# Side-chain swaps in a minibinder against an OmpH family protein

The target is an OmpH family outer membrane protein from Bacteroidota.

Target sequence: MKKVLFVCLMALGAFTVTAQNKIGYISTEDLISEMPEAVKADAELKEYQQSLAQQYQDMMKELNDKDSIFVKDSMKLSASMKEIKRDELVSLYQRIQNWNNQAQDLYQQKAQEKVAPLRTKAMDAIKAVAKDNGYGYVLDASAIIVAPPGDDLLPLVRKKLGIPAPKP

Starting binder: LHHKKRKLRRKIKRAKRKAMKKAKGKPKKVRKDIKSRFENLLKALKDVKNEPALVFLPFSLDLAVVAARLLIYFN

Modelled complex:
Amino acid sequence: MKKVLFVCLMALGAFTVTAQNKIGYISTEDLISEMPEAVKADAELKEYQQSLAQQYQDMMKELNDKDSIFVKDSMKLSASMKEIKRDELVSLYQRIQNWNNQAQDLYQQKAQEKVAPLRTKAMDAIKAVAKDNGYGYVLDASAIIVAPPGDDLLPLVRKKLGIPAPKP
Amino acid sequence: LHHKKRKLRRKIKRAKRKAMKKAKGKPKKVRKDIKSRFENLLKALKDVKNEPALVFLPFSLDLAVVAARLLIYFN
């Protein structure tokens, strides 16, 4: 009777010990950069940047054309006409400057929009791998000074997402 | 990133020298304004920490070149 109770108590203790979870780690930056969605997002951001740059280039062409005409004609112009042409050039420069500032903000906003779903997908994959492999905690690799190489979740998460392993 | 920053820094410095040479003989206030526009770009480039932040500095350089040309032209 005492030996059966002791075995049950040891079994209960062993059961509670097995409830302790492993600590894993992963570089989320490395994971996201390897995702095919990151390649697509980068291509879309590059295309978006090119569309913003095209608007800039069109306005700069207009400024350069008007500048060239003014230089050619300037000796024929009255003082008042020179002032009018100067104001036109300055106004166009100010519009281009305002566009450049706006384009910078638009690009940053678009970049954040493209990254958000990547982060969500990466997080979901990390959570699934952690659960399937008994990891109760997963730390970003940037927070780790020393850890066992076997607790790096990147290979498992890469496999979960169908990402090819990096070439040696 | 370091290589791209170094390349752009050289481009900014070259543009500054060209603009200041063309501004020779203009009022001191005009020459100081032109100089500050390029120096602000160099300071902004120093603070860049990632490639997305580097995307729009070439446009700002083009605008500084245009601003210098307009300042020289109308003063």
């Amino acid at each position: 009777m005492k030996k059966v109770l002791f075995v049950c108590l040891m079994a209960l203790g062993a059961f509670t010990v097995t409830a302790q979870n492993k600590i894993g780690y992963i570089s989320t930056e490395d994971l996201i950069s390897e995702m095919p969605e990151a390649v697509k997002a980068d291509a879309e951001l590059k295309e978006y940047q090119q569309s913003l740059a095209q608007q800039y280039q069109d306005m700069m062409k207009e400024l350069n054309d008007k500048d060239s005409i003014f230089v050619k004609d300037s000796m024929k112009l009255s003082a008042s006409m020179k002032e009018i042409k100067r104001d036109e050039l300055v106004s166009l420069y100010q519009r281009i400057q305002n566009w450049n500032n706006q384009a910078q903000d638009l690009y940053q906003q678009k970049a954040q929009e493209k990254v958000a779903p990547l982060r969500t997908k990466a997080m979901d994959a990390i959570k699934a791998v952690a659960k399937d492999n008994g990891y109760g905690y997963v730390l970003d690799a940037s927070a780790i000074i020393v850890a066992p190489p076997g607790d790096d979740l990147l290979p498992l998460v890469r496999k979960k997402l169908g990402i090819p392993a990096p070439k040696p | 990133l370091h290589h791209k920053k170094r390349k752009l820094r050289r481009k900014i410095k070259r543009a500054k020298r060209k603009a200041m040479k063309k501004a020779k003989g203009k009022p001191k206030k005009v020459r100081k304004d032109i100089k500050s526009r390029f120096e602000n770009l160099l300071k902004a480039l120093k603070d860049v920490k990632n490639e997305p932040a580097l995307v729009f500095l070439p446009f700002s350089l083009d605008l500084a070149v245009v601003a210098a040309r307009l300042l020289i032209y109308f003063n």

Every structure and outcome here reflects how a computer prediction sees the interface, and none was measured in a lab.

## Helix 3 and the target's aromatic residues

Q: Step 1 swaps L63H, Y73L and F74L into helix 3 of the parent, the best binder so far. Binder L63 touches target Y93, I96, Q97 and N100, Y73 touches target F70 and V71, and F74 touches target F70, R86 and L89. What happens?

A: The swaps are predicted to impair binding severely, leaving no reliable pose. Polar histidine may suit the leucine's site poorly, and two aromatic rings are lost.

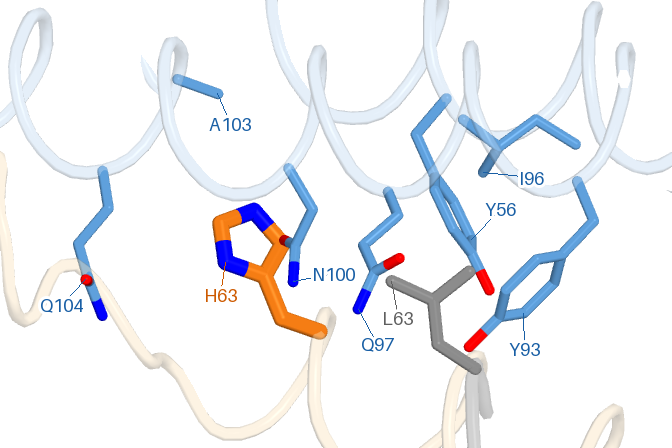
L63H overlaid on the parent's pose, with the old side chain gray, the new one orange, and target residues including Y93 and I96 blue. These views use one predicted model apiece and draw its polar contacts as dashes; the text counts only contacts that most of the models share.

Q: Binder F59 lies against target A53 and Y56, while binder L63 and A67 share target Y93. What do F59Y, L63Y and A67Y do?

A: They are predicted to impair binding greatly, and the binder's placement becomes uncertain. Tyrosines at 63 and 67 may crowd target Y93.

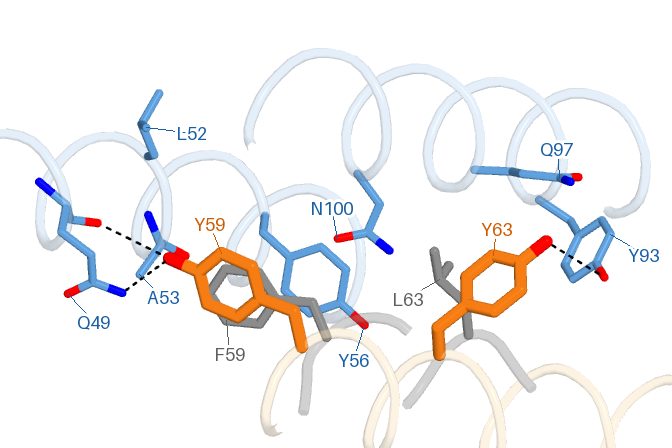
L63Y and F59Y near target A53, Y56 and Y93.

Q: Binder R69 hydrogen-bonds to target N64 and forms a salt bridge with target D67. What if R69A accompanies F59D, which replaces the ring beside target A53 and Y56?

A: Binding is predicted to be sharply impaired, with no dependable pose. Plausibly, aspartate puts charge into a nonpolar contact while alanine gives up the salt bridge.

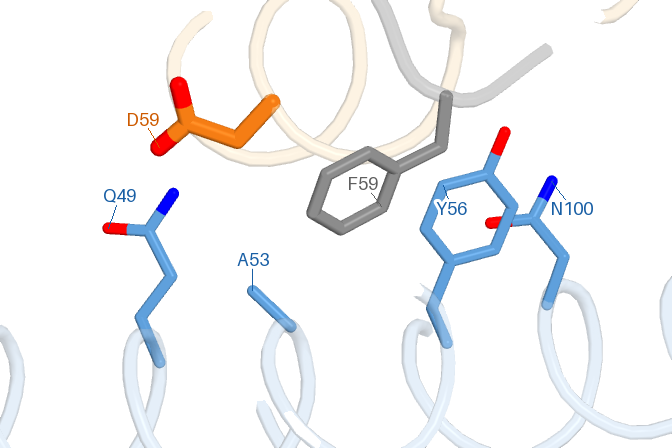
F59D overlaid on the parent's pose, near target A53 and Y56.

Q: How do F56N and F59T fare, given that binder F56 touches target A103, Q104 and Y107, and F59 touches target A53 and Y56?

A: This pair is predicted to impair binding heavily. No clear pose emerges, probably because small polar side chains cannot cover the surface the rings did.

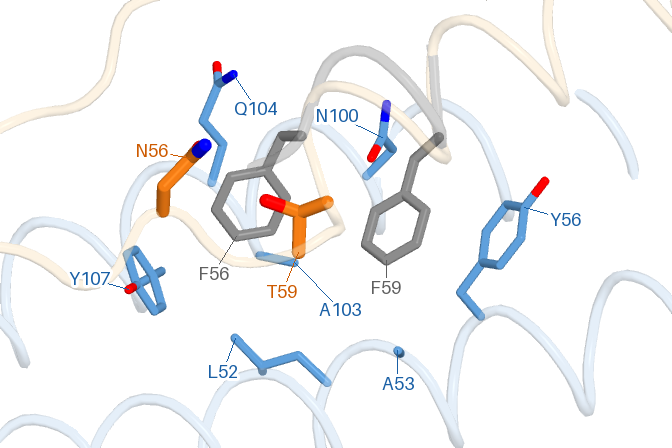
F56N and F59T overlaid on the parent's pose, near target Y56, A103 and Y107.

Q: Step 5 makes L63I, L70F and F74L. Both binder leucines touch target Y93, and F74 meets target F70, R86 and L89. What follows?

A: The step is predicted to impair binding severely, and the pose is unresolved. All three positions stay hydrophobic, which suggests that shape matters too.

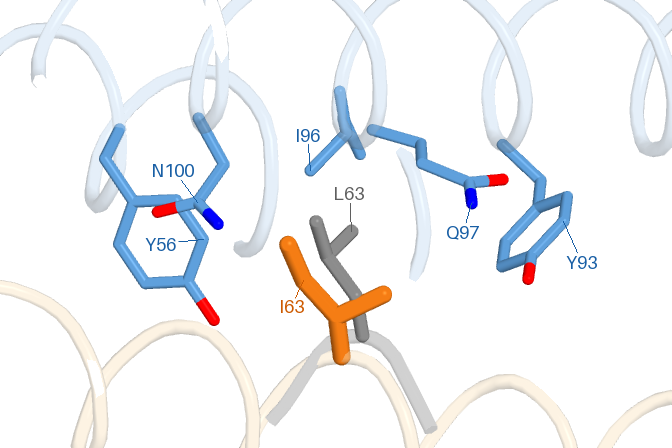
L63I beside target Y93, I96 and Q97.

Q: What about F59W and V66K, where binder F59 touches target A53 and Y56, and V66 touches target M60, L63 and Y93?

A: Together they are predicted to improve binding greatly, and both enter the parent. W59 keeps the old contacts and adds target L52, N100 and A103. K66 lies along target M60 and L63, forms a salt bridge with target D67, and takes over binder R69's hydrogen bond to target N64. The larger ring probably fills more space, while lysine offers both a nonpolar stem and a charged tip. Neither swap can be credited alone.

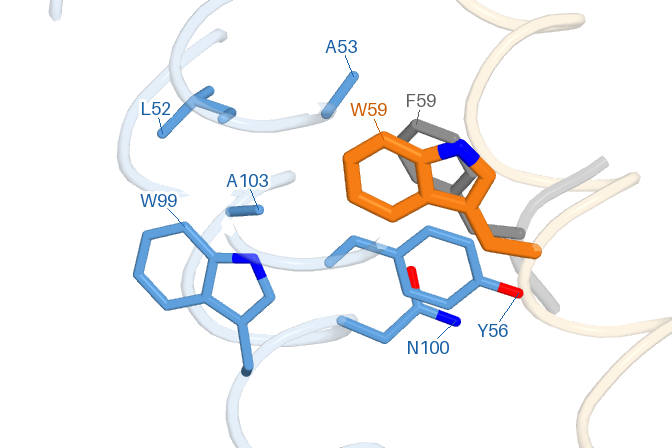
F59W among target L52, A53, Y56, N100 and A103.

## Around target Y56, F70 and Y93

Q: Binder D62 hydrogen-bonds to target Y56, A68 has no lasting contact, and Y73 now touches target V71. What comes of D62E, A68V and Y73R?

A: They are predicted to improve binding, and all three carry forward. E62 keeps the hydrogen bond and reaches target M60, while R73 pairs with target D67 and rests on target F70. V68 stays uninvolved, and binder L63 loses target N100. Longer reach and complementary charge may explain the gain.

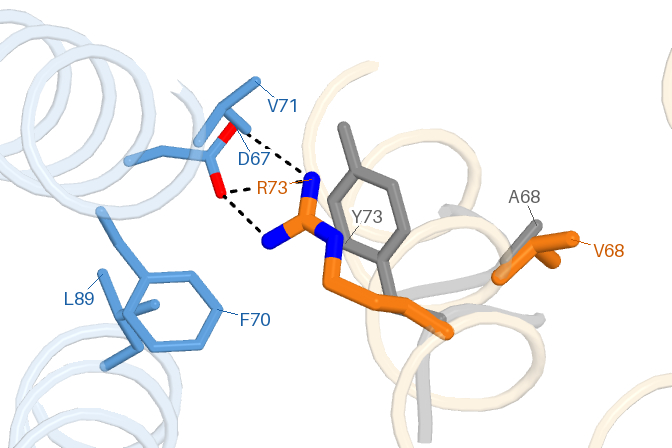
Y73R and A68V, with target D67, F70 and V71.

Q: Step 8 combines N50L, W59I and R73L. Binder N50 sits in a loop without steady contact, W59 spans target L52, A53, Y56, N100 and A103, and R73 meets target D67 and F70. What results?

A: Binding is predicted to be greatly impaired, with no trustworthy pose. Losing the broad ring, the salt bridge or both is the likely cause.

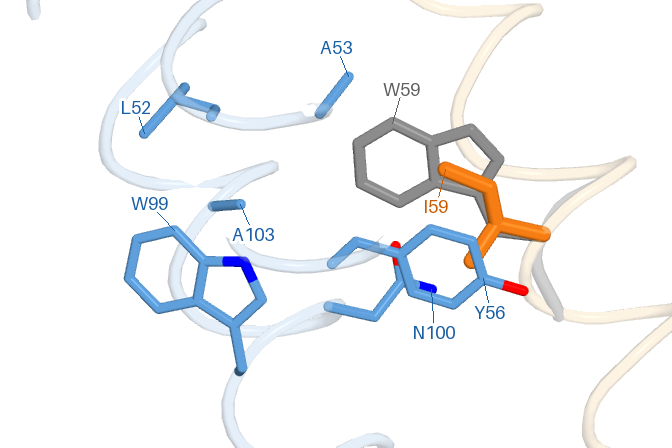
W59I among target L52, Y56 and N100.

Q: Binder R37, on helix 2, hydrogen-bonds to target Y93, A67 touches the same tyrosine, and binder L63 touches target Y93, I96 and Q97. How do R37E, L63R and A67S compare?

A: These swaps are predicted to impair binding. All three new residues hydrogen-bond to target Y93, and R63 also to target Q97, while binder R73 loses target F70. The added bonds may not repay the cost of taking polar groups out of water.

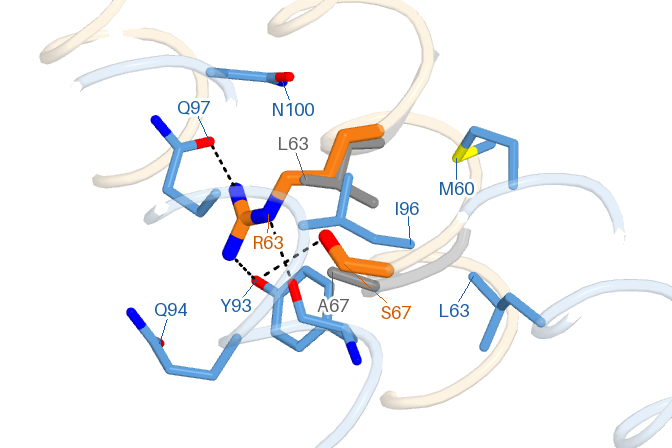
L63R and A67S beside target Y93, I96 and Q97.

Q: What do E62W, R73Y and F74L do? Binder E62 meets target Y56 and M60, R73 meets target D67 and F70, and F74 meets target F70 and R86.

A: They are predicted to impair binding strongly, and the binder cannot be placed reliably. Earlier parents accommodate Y73, so suspicion falls more on the bulky W62 or the lost ring at 74.

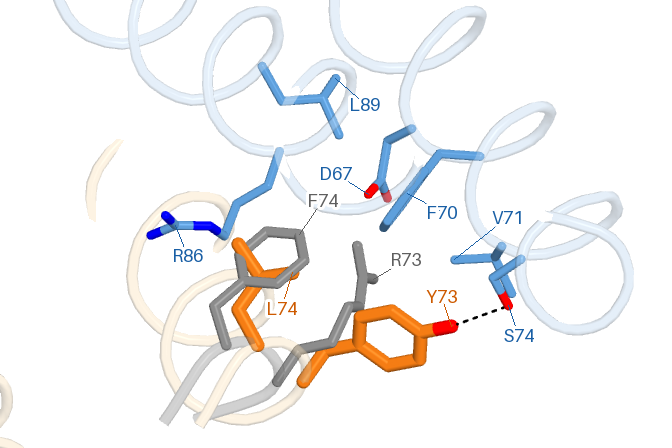
R73Y and F74L near target D67, F70 and R86.

Q: Step 11 makes E62D, opposite target Y56 and M60, and F74L, opposite target F70 and R86. What is the effect?

A: The pair is predicted to impair binding severely. D62 only grazes its partners, L74 keeps target R86 but loses target F70, and binder R37 loses its hydrogen bond to target Y93. Both replacements may be too short.

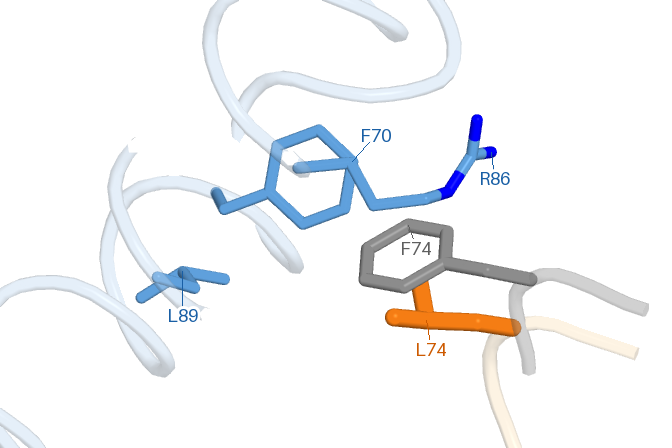
F74L beside target F70, R86 and L89.

Q: What if E62D, facing target Y56 and M60, comes with R73S and F74H, replacing residues that touch target D67, F70 and R86?

A: This is predicted to impair binding, though less than step 11. D62 hydrogen-bonds to target Y56, S73 makes no stable contact, and H74 retains target F70 and R86. A flat ring may therefore serve position 74 better than leucine.

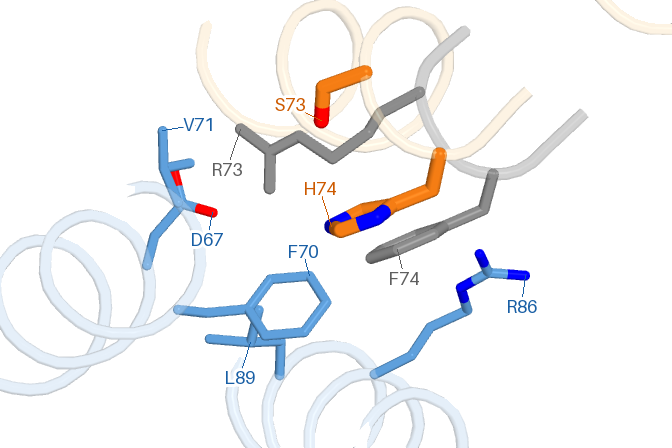
F74H and R73S near target D67, F70 and R86.

Q: Binder E62 contacts target Y56 and M60, and binder L63 contacts target Y93, I96 and Q97. How do E62F and L63R fare?

A: Binding is predicted to be heavily impaired, with no settled pose. R63 still allows a pose in step 9, so a ring unable to hydrogen-bond at 62 may add to the harm.

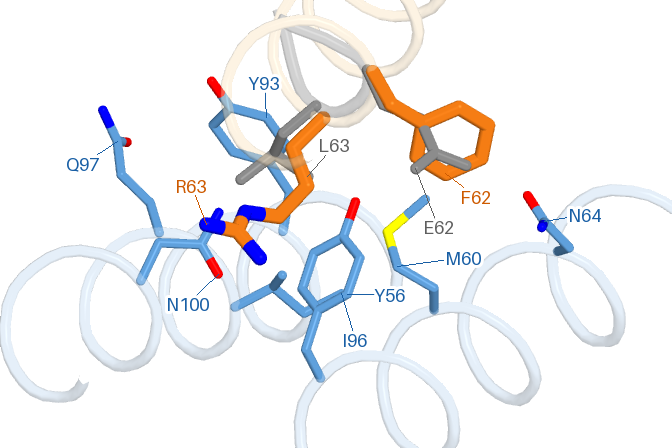
L63R and E62F overlaid on the parent's pose, near target Y56, M60 and Y93.

## Around target L63 and N100

Q: Step 14 makes D33I on helix 2, plus R69D and L70M. Binder D33 and R69 have no steady partners, and L70 now touches target L89. What happens?

A: The trio is predicted to improve binding and joins the parent. M70 lies against target L63 and D67, binder K66 gains packing against target D67, and R73 loses target F70. Flexible methionine may fit this surface better. I33 and D69 make no lasting contact, so contacts do not explain any part they play.

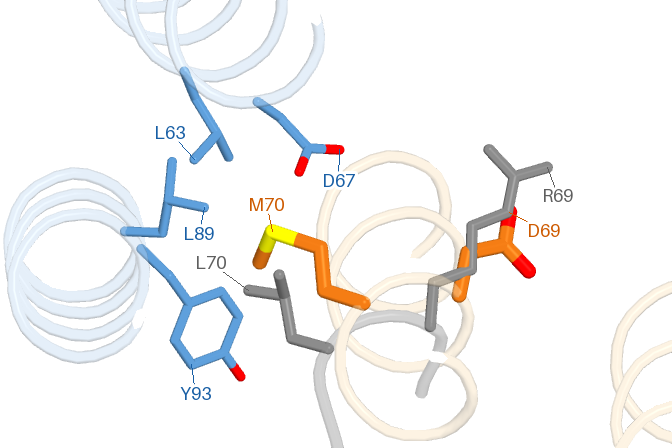
L70M and R69D, with target L63, D67 and L89.

Q: Binder E39, on helix 2, has no steady partner, A53 brushes target Q104, and S60 brushes target N100. What do E39N, A53S and S60D change?

A: Predicted binding is about the same, so the parent stays. D60 hydrogen-bonds to target N100, while N39 and S53 hold no contact. The new bond may merely replace one with water.

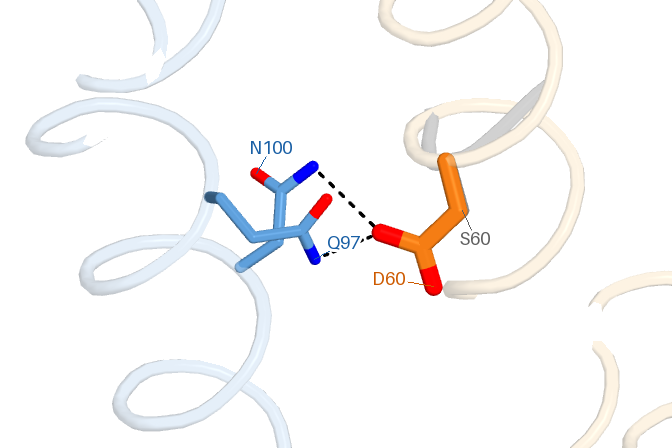
S60D beside target Q97 and N100.

Q: Binder W59 spans target L52, A53, Y56, N100 and A103, and K66 engages target L63, N64 and D67. What follows from W59F and K66A?

A: The swaps are predicted to impair binding. F59 keeps only target A53 and Y56, and A66 just grazes target M60, which binder L63 now touches. Reduced packing and lost polar bonds probably account for it.

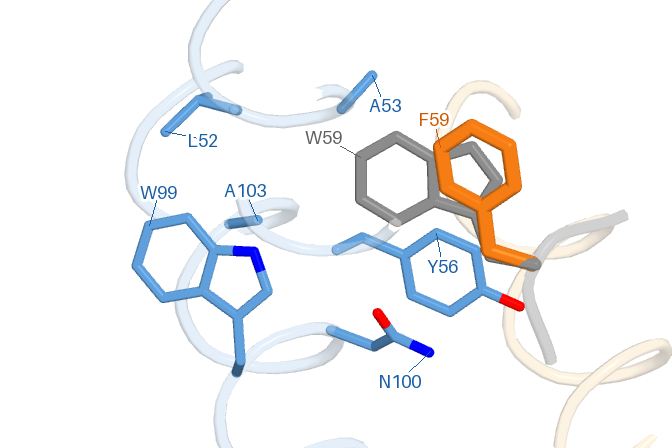
W59F among target L52, A53, Y56 and N100.

Q: How do S60H, A67I and R73K fare? Binder S60 skims target N100, A67 touches target Y93, and R73 pairs with target D67 and touches target V71.

A: They are predicted to impair binding greatly, leaving the pose uncertain. Lysine keeps the charge, so crowding at 60 or 67 is plausible, although its shorter reach could also matter.

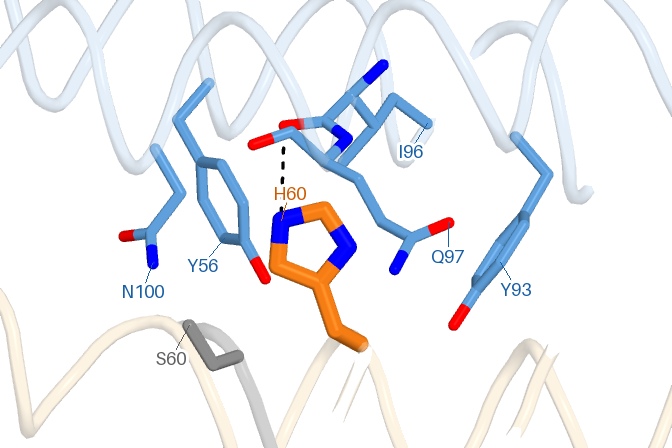
S60H overlaid on the parent's pose, near target Q97 and N100.

Q: What do A53S and S60D do without E39N, replacing residues that lightly touch target Q104 and N100?

A: They are predicted to leave binding essentially unchanged and are not kept. D60 again hydrogen-bonds to target N100 while S53 lacks a steady contact, suggesting little net value in the trade.

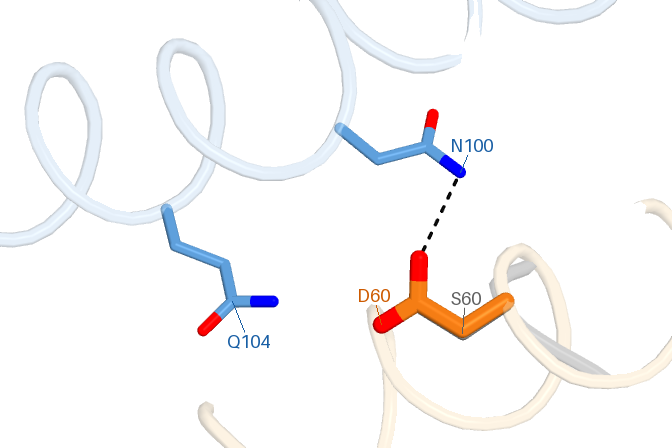
S60D with target N100 and Q104.

## The whole interface

The best design comes from step 14 and carries D33I, F59W, D62E, V66K, A68V, R69D, L70M and Y73R. It is predicted to bind far better than the start, with a confidently modelled interface.

Final binder: LHHKKRKLRRKIKRAKRKAMKKAKGKPKKVRKIIKSRFENLLKALKDVKNEPALVFLPWSLELAVKAVDMLIRFN

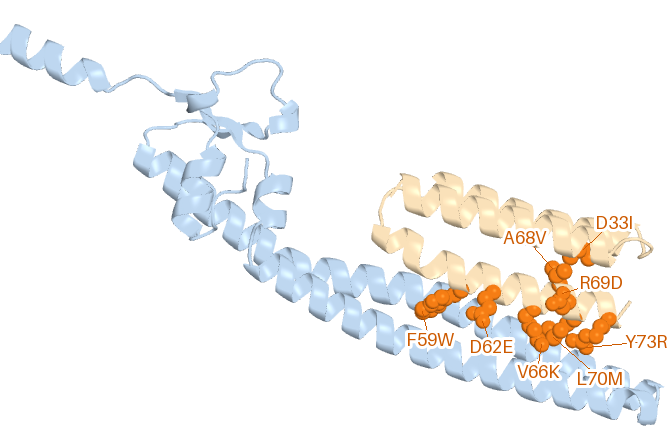
The final complex, with the target pale blue, the binder pale orange, and side chains that differ from the start as orange spheres.

The predictions favor a binder whose helix 3 presents large rings and closely fitting nonpolar side chains. Binder F56 covers target A103 and Y107, W59 reaches from target L52 to N100, and F74 meets target F70 and R86. Binder L63 and small A67 sit on target Y93, joined by R37 from helix 2, while flexible M70 meets target L63. Long charged side chains complete the face, with E62 hydrogen-bonding to target Y56, and K66 and R73 pairing with target D67.

Because the swaps come in groups, advice on single binder positions is an inference. The predictions favor avoiding small or polar residues at 56 and 59, replacements for the leucine at 63, bulk at 60 and 67, rings at 62, and leucine at 74. An extra hydrogen bond does not by itself ensure better predicted binding.